Substitutions in a nanobody against a protein-glutamate methylesterase

The surface this nanobody covers combines a largely hydrophobic helical patch, rich in aromatic side chains, with neighbouring loops that expose backbone groups for hydrogen bonding. It belongs to a protein-glutamate methylesterase from Campylobacterales, and the sequence may represent a single domain.

Target sequence: MKTSKLVLIGASTGGPGHLNKLLRGIPNQGIPIVIAQHMNTVFIPYFVAQFGREMNMEVIEISQKQYLSGGIFICDKTSALMPESPLAIAPQEIQSIYNPNINVLFQSGVNVCSFTNILAILLTGIGDDGAQGLWELYKAGATCMAESEASAIVYGMPKKAKEINPNLNILHLDDIKARLERFLYVF

Starting nanobody: EVQLVESGGGLVRAGGSLRLSCAASLRTSISSFILAGWFRQDPGKEREFVAAILAGGSITSYPDSVKGRFTISKDNARNAVYLQMNNLKPEDTAVYYCAVSLSFLTGEPYYQYWGQGTQVTVSS

The two are predicted to dock like this:
Amino acid sequence: MKTSKLVLIGASTGGPGHLNKLLRGIPNQGIPIVIAQHMNTVFIPYFVAQFGREMNMEVIEISQKQYLSGGIFICDKTSALMPESPLAIAPQEIQSIYNPNINVLFQSGVNVCSFTNILAILLTGIGDDGAQGLWELYKAGATCMAESEASAIVYGMPKKAKEINPNLNILHLDDIKARLERFLYVF
Amino acid sequence: EVQLVESGGGLVRAGGSLRLSCAASLRTSISSFILAGWFRQDPGKEREFVAAILAGGSITSYPDSVKGRFTISKDNARNAVYLQMNNLKPEDTAVYYCAVSLSFLTGEPYYQYWGQGTQVTVSS
């Protein structure tokens, strides 16, 4: 029986506002929430600071290998989970047109699914990053969902994810928040 | 609907200065976006990134070609973004566009709303 939980979230254009709506008001439940938001690195310190002031959980920038605990973790660079006890995450030296690369994060969760309950969420954004990794997580037994066209600022990454996996749950942002809260608060 | 209107373009001699302005419509605050930015385009070429500023802060980003010569700024009370261009060179001749984004990425595809452009011509 899996005894730990993990949330993975990928986003691009429109993501900062939607991450705020999704996570505002949620207290720390001891479950790590790891975010890959596409971002020019010059703005990462500002985003982490501003987002942290608006959250009821500690917001931590991932700049080196560290162990995950309850709180919100923001990828500085492309990062990957390391299936250790306790679970760890570390930046990766991978060339990519995306920073942080969402597929790398999601794909690294595949090796974690055997001992961790994963909720993986792909939000608004241009392009297709995250779509393939979300499908790999789905096949590995993670709970997966993506933002609907009705709520997305740009219905790009979620659309691609649905095209790859026709069984993917596509939900309005409000419904994603309800599912996230249930995942966090129930067990 | 978001509307952006650039002004301040014109003809200037090499070494001179110009200040471009971008006013947003009354229905939309620039501060409701993540970034405001400037791009420029020569005829037949792709748009080139020139400058970006956080709408909610003061952090800026510039390519090397203009760093030290151009300064982006904003005035939230006037709902406007500015580009101060100093020590202008003939290669700065272009149509200049302002744009706003709901992304922290500065590349052209990440901007949702664009102005119509203002011509800057730098004579030698």
């Amino acid at each position: 029986m899996k005894t730990s939980k993990l949330v993975l979230i990928g986003a691009s254009t429109g993501g900062p506002g939607h991450l705020n709506k999704l996570l505002r008001g949620i207290p720390n439940q001891g479950i790590p929430i790891v975010i890959a938001q596409h971002m020019n690195t010059v703005f990462i310190p500002y985003f982490v600071a501003q987002f942290g002031r608006e959250m009821n959980m500690e917001v931590i920038e991932i700049s080196q290998k560290q162990y995950l605990s309850g709180g919100i973790f923001i990828c500085d660079k492309t990062s990957a989970l390391m299936p250790e006890s306790p679970l760890a995450i570390a930046p990766q030296e991978i060339q990519s047109i995306y920073n942080p690369n969402i597929n790398v994060l999601f794909q690294s969760g595949v090796n974690v699914c055997s001992f961790t309950n994963i909720l993986a969420i792909l939000l608004t954004g241009i392009g297709d990053d995250g779509a393939q990794g979300l499908w790999e997580l789905y096949k590995a037994g993670a709970t997966c969902m993506a933002e609907s066209e009705a709520s997305a600022i740009v219905y790009g990454m979620p659309k691609k994810a649905k095209e790859i996996n026709p069984n993917l749950n596509i939900l309005h942002l409000d419904d994603i928040k309800a599912r996230l809260e249930r995942f966090l608060y129930v067990f | 609907e978001v509307q952006l209107v650039e002004s301040g373009g014109g003809l200037v001699r090499a070494g001179g200065s110009l200040r471009l302005s971008c006013a947003a419509s009354l229905r939309t605050s620039i501060s409701s976006f993540i970034l405001a930015g400037w791009f420029r385009q020569d005829p037949g070429k792709e748009r080139e990134f020139v400058a970006a500023i956080l709408a909610g802060g003061s952090i800026t980003s510039y390519p090397d070609s203009v760093k030290g010569r151009f300064t982006i700024s904003k005035d939230n009370a006037r709902n406007a973004v500015y580009l101060q261009m100093n020590n202008l060179k003939p290669e700065d001749t272009a149509v200049y566009y302002c744009a706003v984004s709901l992304s922290f990425l500065t590349g052209e595809p990440y901007y949702q709303y664009w102005g119509q452009g203002t011509q800057v011509t730098v004579s030698s």

All structures and effects here are computed, not measured, and each comparison rests on how a predictive model rates the interface. Numbering is sequential along each chain, with no antibody scheme.

At the outset, the nanobody's I34 and L35 in CDR1 and L54 and I59 in CDR2 lie against the helical patch, around target P16, F43 and Y46. CDR3, from L102 to Y110, reaches both that patch and the loops. Substitutions always refer to the nanobody, and each design is made from and compared with the baseline, the best design up to that point.

What happens with S61F in CDR2 and L105N in CDR3?

Prediction: The design scores far below the baseline. L105 normally rests against target H38 and M39, while S61 only grazes target N40. The model cannot place the variant reliably, so its new contacts are unknown. A polar asparagine may suit the methionine poorly, though the bulky phenylalanine could also be responsible.

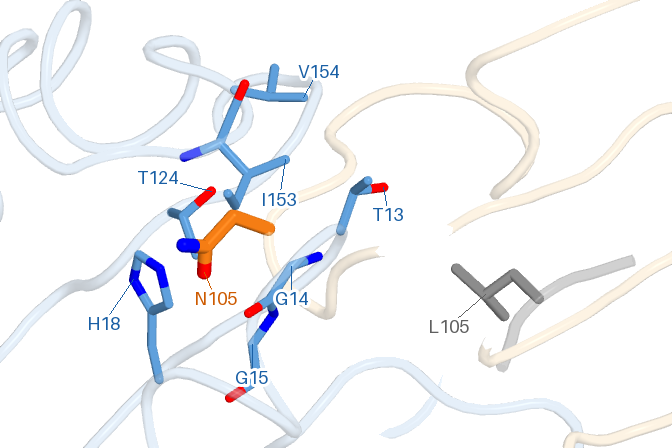
L105N overlaid on the baseline pose near target T13, G14 and I153, with the old side chain gray, the new one orange and target residues blue. The close-ups each come from a single predicted structure, whose polar contacts are dashed; the text counts only contacts that most of the models share.

How does S61Y fare together with L102N in CDR3?

Prediction: Affinity is expected to fall sharply, and no dependable arrangement emerges. In the baseline, L102 forms a backbone-to-backbone hydrogen bond with target G14. Asparagine retains the necessary backbone atoms, so that contact alone does not explain the loss. Tyrosine also adds a large ring where serine sits near target N40.

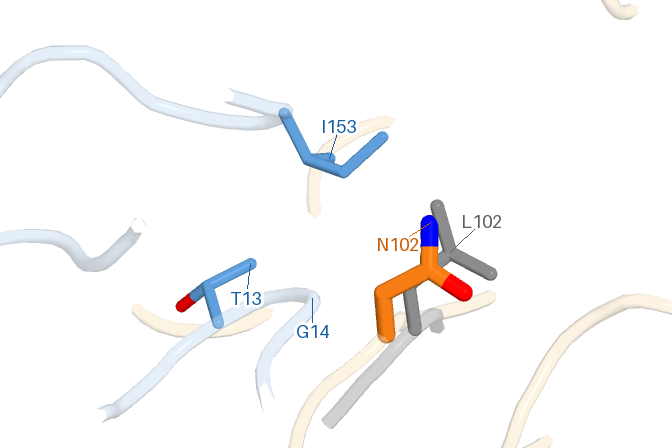
L102N beside target T13, G14 and I153.

What follows from combining I59F, L105N and Y110F?

Prediction: This design lands far below the baseline, with its position on the target uncertain. I59 originally leans on target F43, and Y110 on target I126. Phenylalanine enlarges the first and strips the hydroxyl from the second, while asparagine makes position 105 polar. L105N recurs here, but again in company.

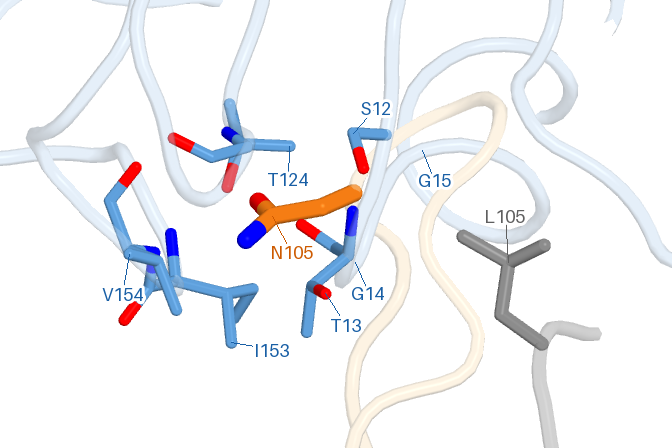
L105N superimposed on the baseline pose near target S12, T13, G14 and I153.

What do G56F, L102Y and F104I do?

Prediction: They are expected to reduce affinity greatly. F104 is the nanobody's most widely connected residue, nestling among target P16, M39, F43, Y46 and F47 while its backbone bonds to target N40. Isoleucine may fill that aromatic pocket poorly. However, new rings also arrive at G56, near target Y46, and at L102, and there is no trustworthy pose to separate the effects.

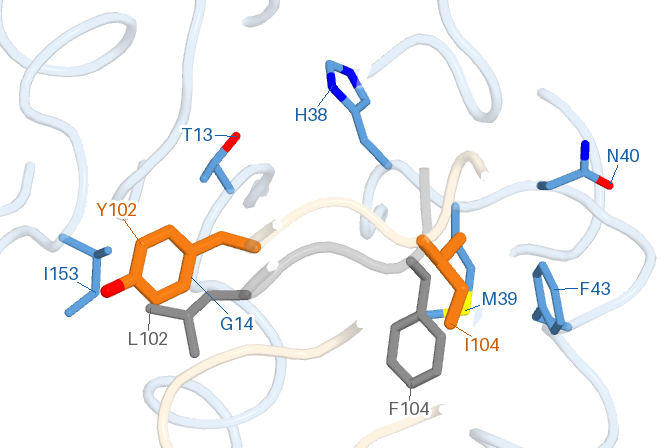
F104I and L102Y with target G14, M39, N40 and F43.

How does the design with L35F, I59L and Q112S compare?

Prediction: It scores far below the baseline and finds no convincing placement. L35 and I59 both touch target F43, whereas Q112 in CDR3 merely brushes target T13. Both replacements facing F43 remain hydrophobic, which suggests that shape matters there too, although the serine cannot be ruled out.

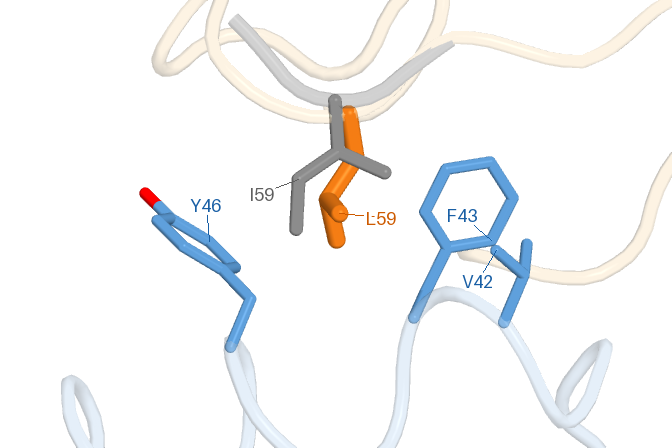
I59L overlaid on the baseline pose beside target V42, F43 and Y46.

What is the effect of G57D with L102Y?

Prediction: A large drop in affinity is expected, and the complex is too uncertain to read. G57 in CDR2 has no consistent target contact, but aspartate adds charge and restricts a flexible backbone. Tyrosine adds bulk at the residue bonded to target G14. Either might disturb the shape of its loop.

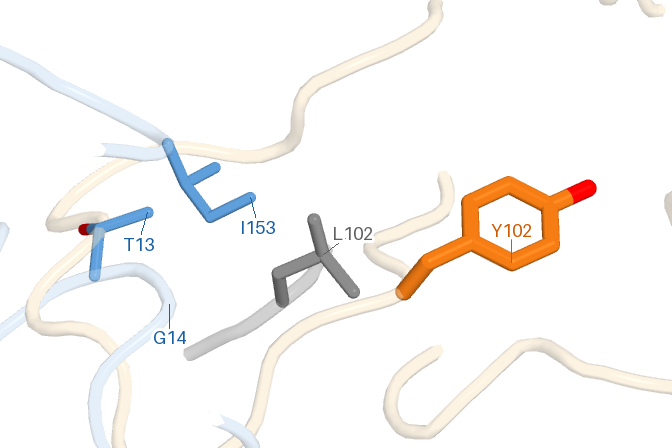
L102Y set on the baseline pose near target T13, G14 and I153.

What if I34Y, I59F and S103Y are introduced together?

Prediction: The score drops far below the baseline. The original residues lie against target P16, F43 and T13, respectively, and each gives way to a larger aromatic group. Crowding is plausible where surfaces already meet, but the model offers no reliable structure to confirm it.

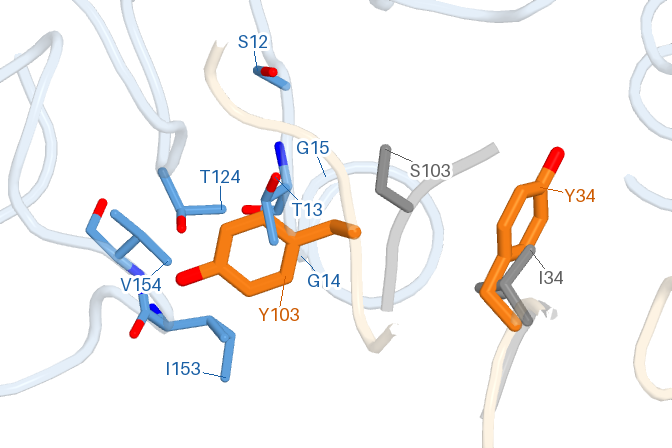
I34Y and S103Y overlaid on the baseline pose near target T13, G14 and I153.

Where do L35K, L54R and Y110F leave the design?

Prediction: Far below the baseline, and without a settled binding mode. L35 contacts target F43, and L54 contacts both F43 and Y46. Lysine and arginine can lie against aromatic rings, but burying their charges may be costly. The milder Y110F, next to target I126, cannot be judged separately.

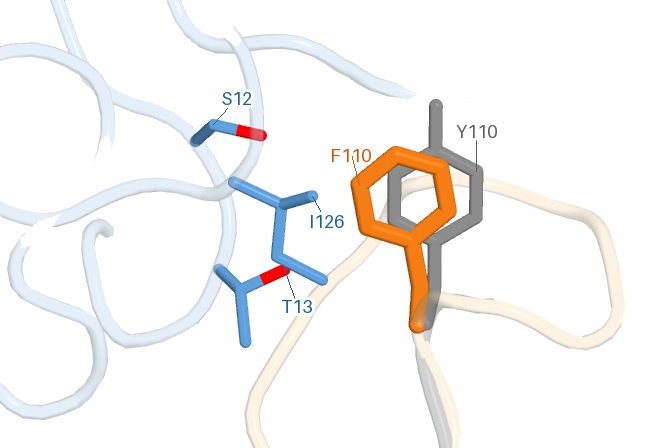
Y110F superimposed on the baseline pose with target S12, T13 and I126.

What comes of L102I, F104H and P109I, all in CDR3?

Prediction: The combination is expected to reduce affinity severely, and its contacts cannot be assigned. Histidine puts a smaller, more polar ring in place of F104. Isoleucine branches close to the backbone that bonds with target G14, and replacing P109, which skims target I126, removes a constraint on the loop. Any of these could contribute.

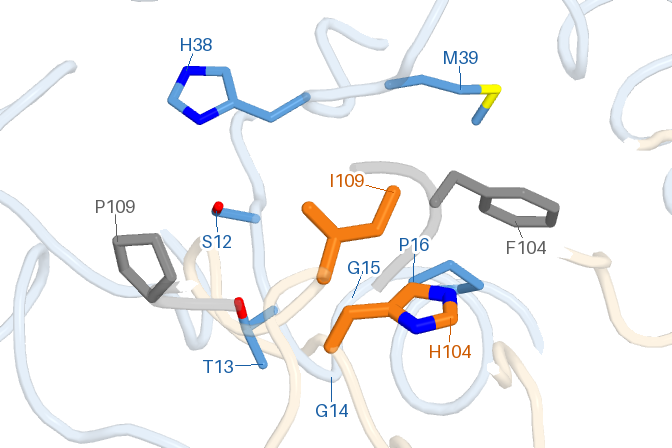
F104H and P109I overlaid on the baseline pose near target T13, P16, H38 and M39.

How do L54Y, G57V and L105F perform?

Prediction: Together they score far below the baseline, with no credible pose. Rings replace the leucines facing target F43 and Y46 on one side and target H38 and M39 on the other. These spaces may favor slimmer side chains, or valine may strain the loop at G57.

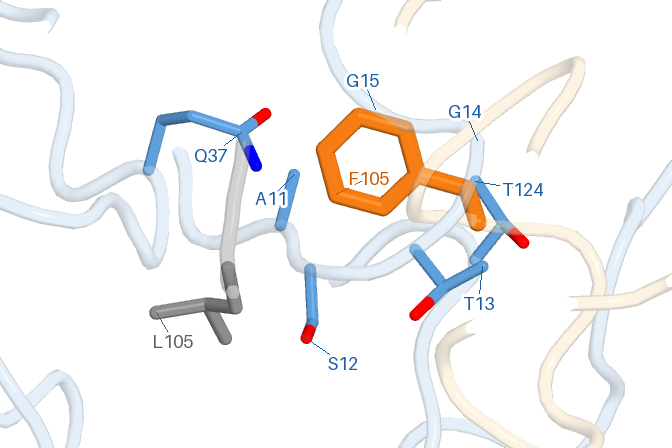
L105F placed on the baseline pose near target S12, T13, G14 and Q37.

What results from L102E, L105S and Y110V?

Prediction: Much weaker affinity is expected. Glutamate brings charge beside the backbone bond to target G14, while serine and valine shorten the side chains that reach target M39 and I126. Lost nonpolar contact is a reasonable guess, but the variant cannot be positioned with confidence.

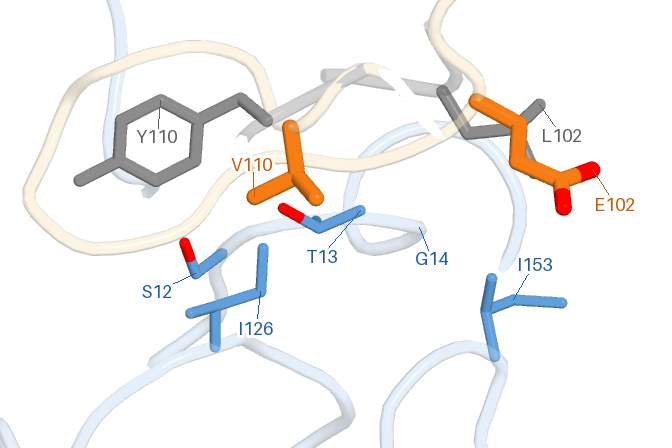
L102E and Y110V overlaid on the baseline pose with target T13, G14, I126 and I153.

How does the pair S61R and Y110L compare?

Prediction: It scores far below the baseline, and its placement is unresolved. Arginine is much longer than the serine bordering target N40, and leucine lacks the flat ring that meets target I126. As with the other changes at these positions, neither is tested alone.

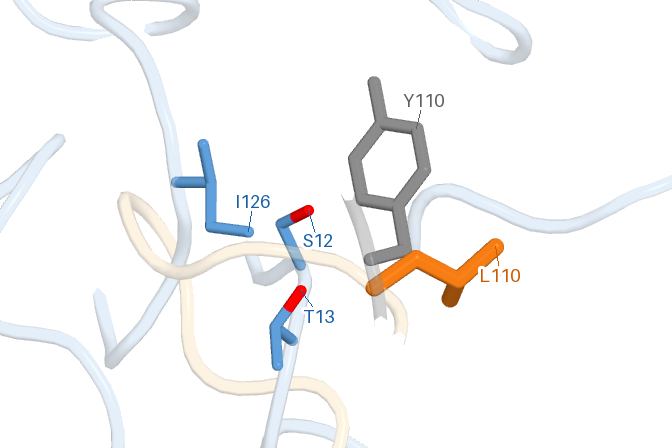
Y110L superimposed on the baseline pose near target S12, T13 and I126.

What happens when L105K accompanies Y110F?

Prediction: Affinity is expected to decline steeply, and no firm pose is found. Lysine adds a positive charge where leucine meets target H38 and M39, a plausible mismatch. Phenylalanine keeps a ring available for target I126, but the missing hydroxyl might matter too. The starting sequence remains the baseline.

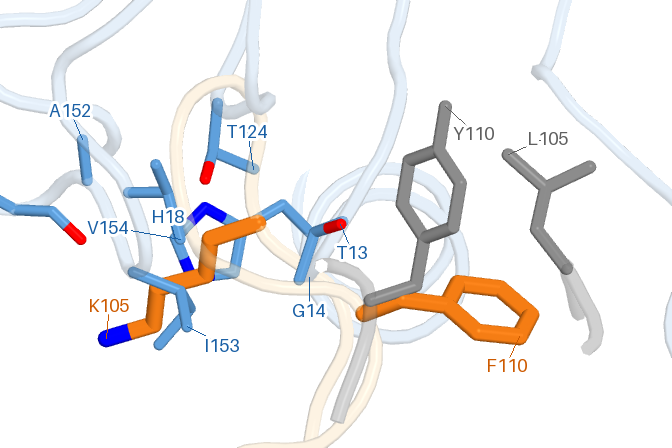
L105K and Y110F overlaid on the baseline pose near target T13, H18, I153 and V154.

What do L54I and I59V in CDR2 do?

Prediction: The design scores above the baseline. I54 preserves the leucine's contacts with target F43 and Y46, and V59 keeps F43 while also meeting target V42. Compact, branched hydrophobic side chains seem to fit this helical face well, although the credit belongs to the pair. Both carry forward into the new baseline.

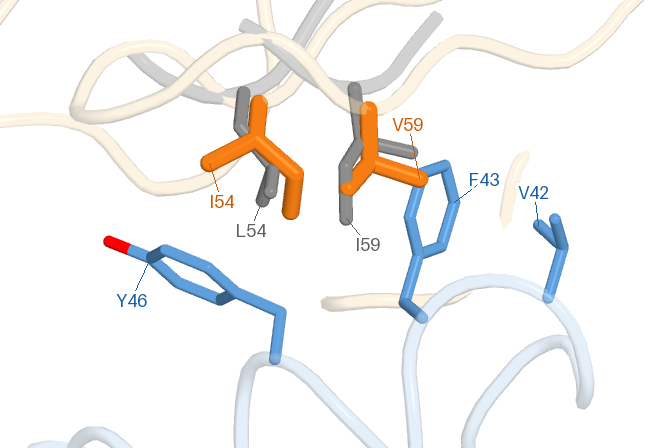
L54I and I59V against target V42, F43 and Y46.

What is the effect of G107R, P109E and Y111F in CDR3?

Prediction: The design scores about level with the baseline. R107 gains a glancing contact with target I97, E109 skims target I126 as proline does, and position 111 still has no lasting contact. The nanobody's T106 gains a hydrogen bond to target N40, without a net benefit. These peripheral positions appear to tolerate change, even charge, but the substitutions are not kept.

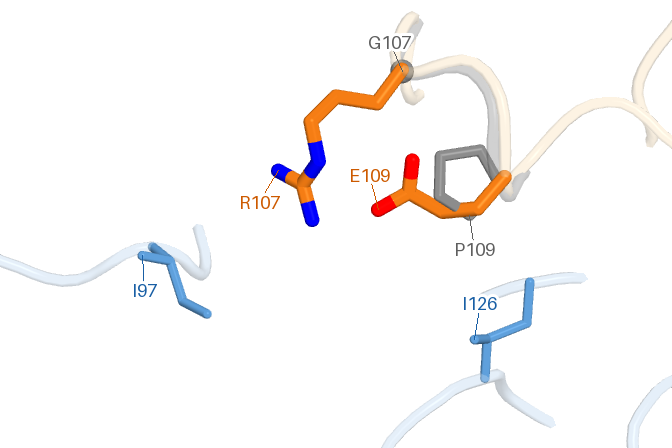
G107R and P109E near target I97 and I126.

How do G56S, T60A and L105M fare?

Prediction: They are expected to enhance affinity. Where glycine only grazes target Y46, S56 forms a hydrogen bond with it. A60 stays lightly in touch with target V42 and loses threonine's faint contact with F43. M105 retains target H38 and M39, perhaps because its flexible, nonpolar chain adapts to them. The new bond is an attractive explanation, but it is not isolated, and all three substitutions enter the baseline.

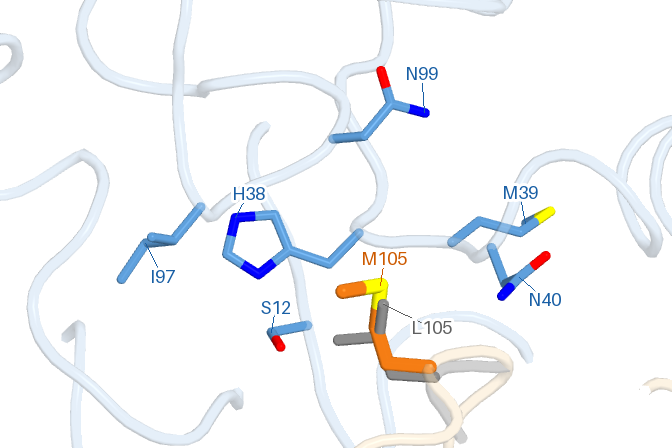
L105M among target S12, H38, M39, N40 and I97.

What follows from I34V with L102G?

Prediction: The design scores far below the baseline and is set aside. The shorter V34 keeps only a slight touch on target P16. G102 still makes the backbone bond to target G14, so that bond is not enough to preserve the score. Weaker contact at P16, a looser CDR3 or both may be responsible.

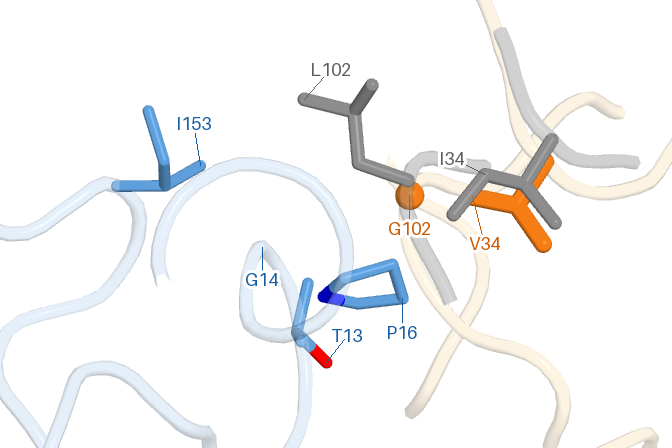
I34V and L102G with target T13, G14, P16 and I153.

The best design overall carries L54I, G56S, I59V, T60A and L105M. It scores far above the start, and its predicted interface is moderately confident.

Final nanobody: EVQLVESGGGLVRAGGSLRLSCAASLRTSISSFILAGWFRQDPGKEREFVAAIIASGSVASYPDSVKGRFTISKDNARNAVYLQMNNLKPEDTAVYYCAVSLSFMTGEPYYQYWGQGTQVTVSS

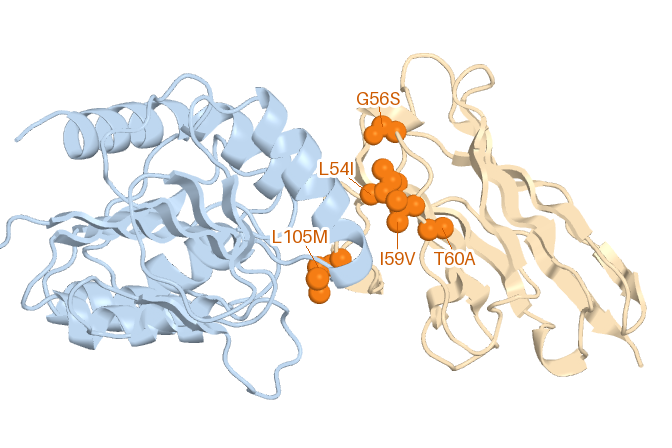
The final complex, with the target pale blue, the nanobody pale orange and side chains that differ from the start as orange spheres.

What does this target want from a binder?

The predictions favor close hydrophobic contact around target F43 and Y46. The nanobody's F104 occupies the pocket these residues form with P16, M39 and F47, supported by aliphatic side chains at I34, L35, I54 and V59. A leucine or flexible methionine at nanobody position 105 covers target H38 and M39, and Y110 covers target I126.

Polar contacts complete the modelled interface. The backbones of nanobody L102 and F104 bond to target G14 and N40, while S56 bonds to target Y46 and T106 to N40. The small S103 lies against target T13.

The predictions argue against adding rings or charges at the aliphatic positions and against placing bulky residues at 61. They also favor keeping L102, F104 and Y110, since every design that replaces one scores far lower. Because substitutions always come in groups, these cautions apply most firmly to the combinations tried. The modelled gains come from modest changes that preserve the hydrophobic core.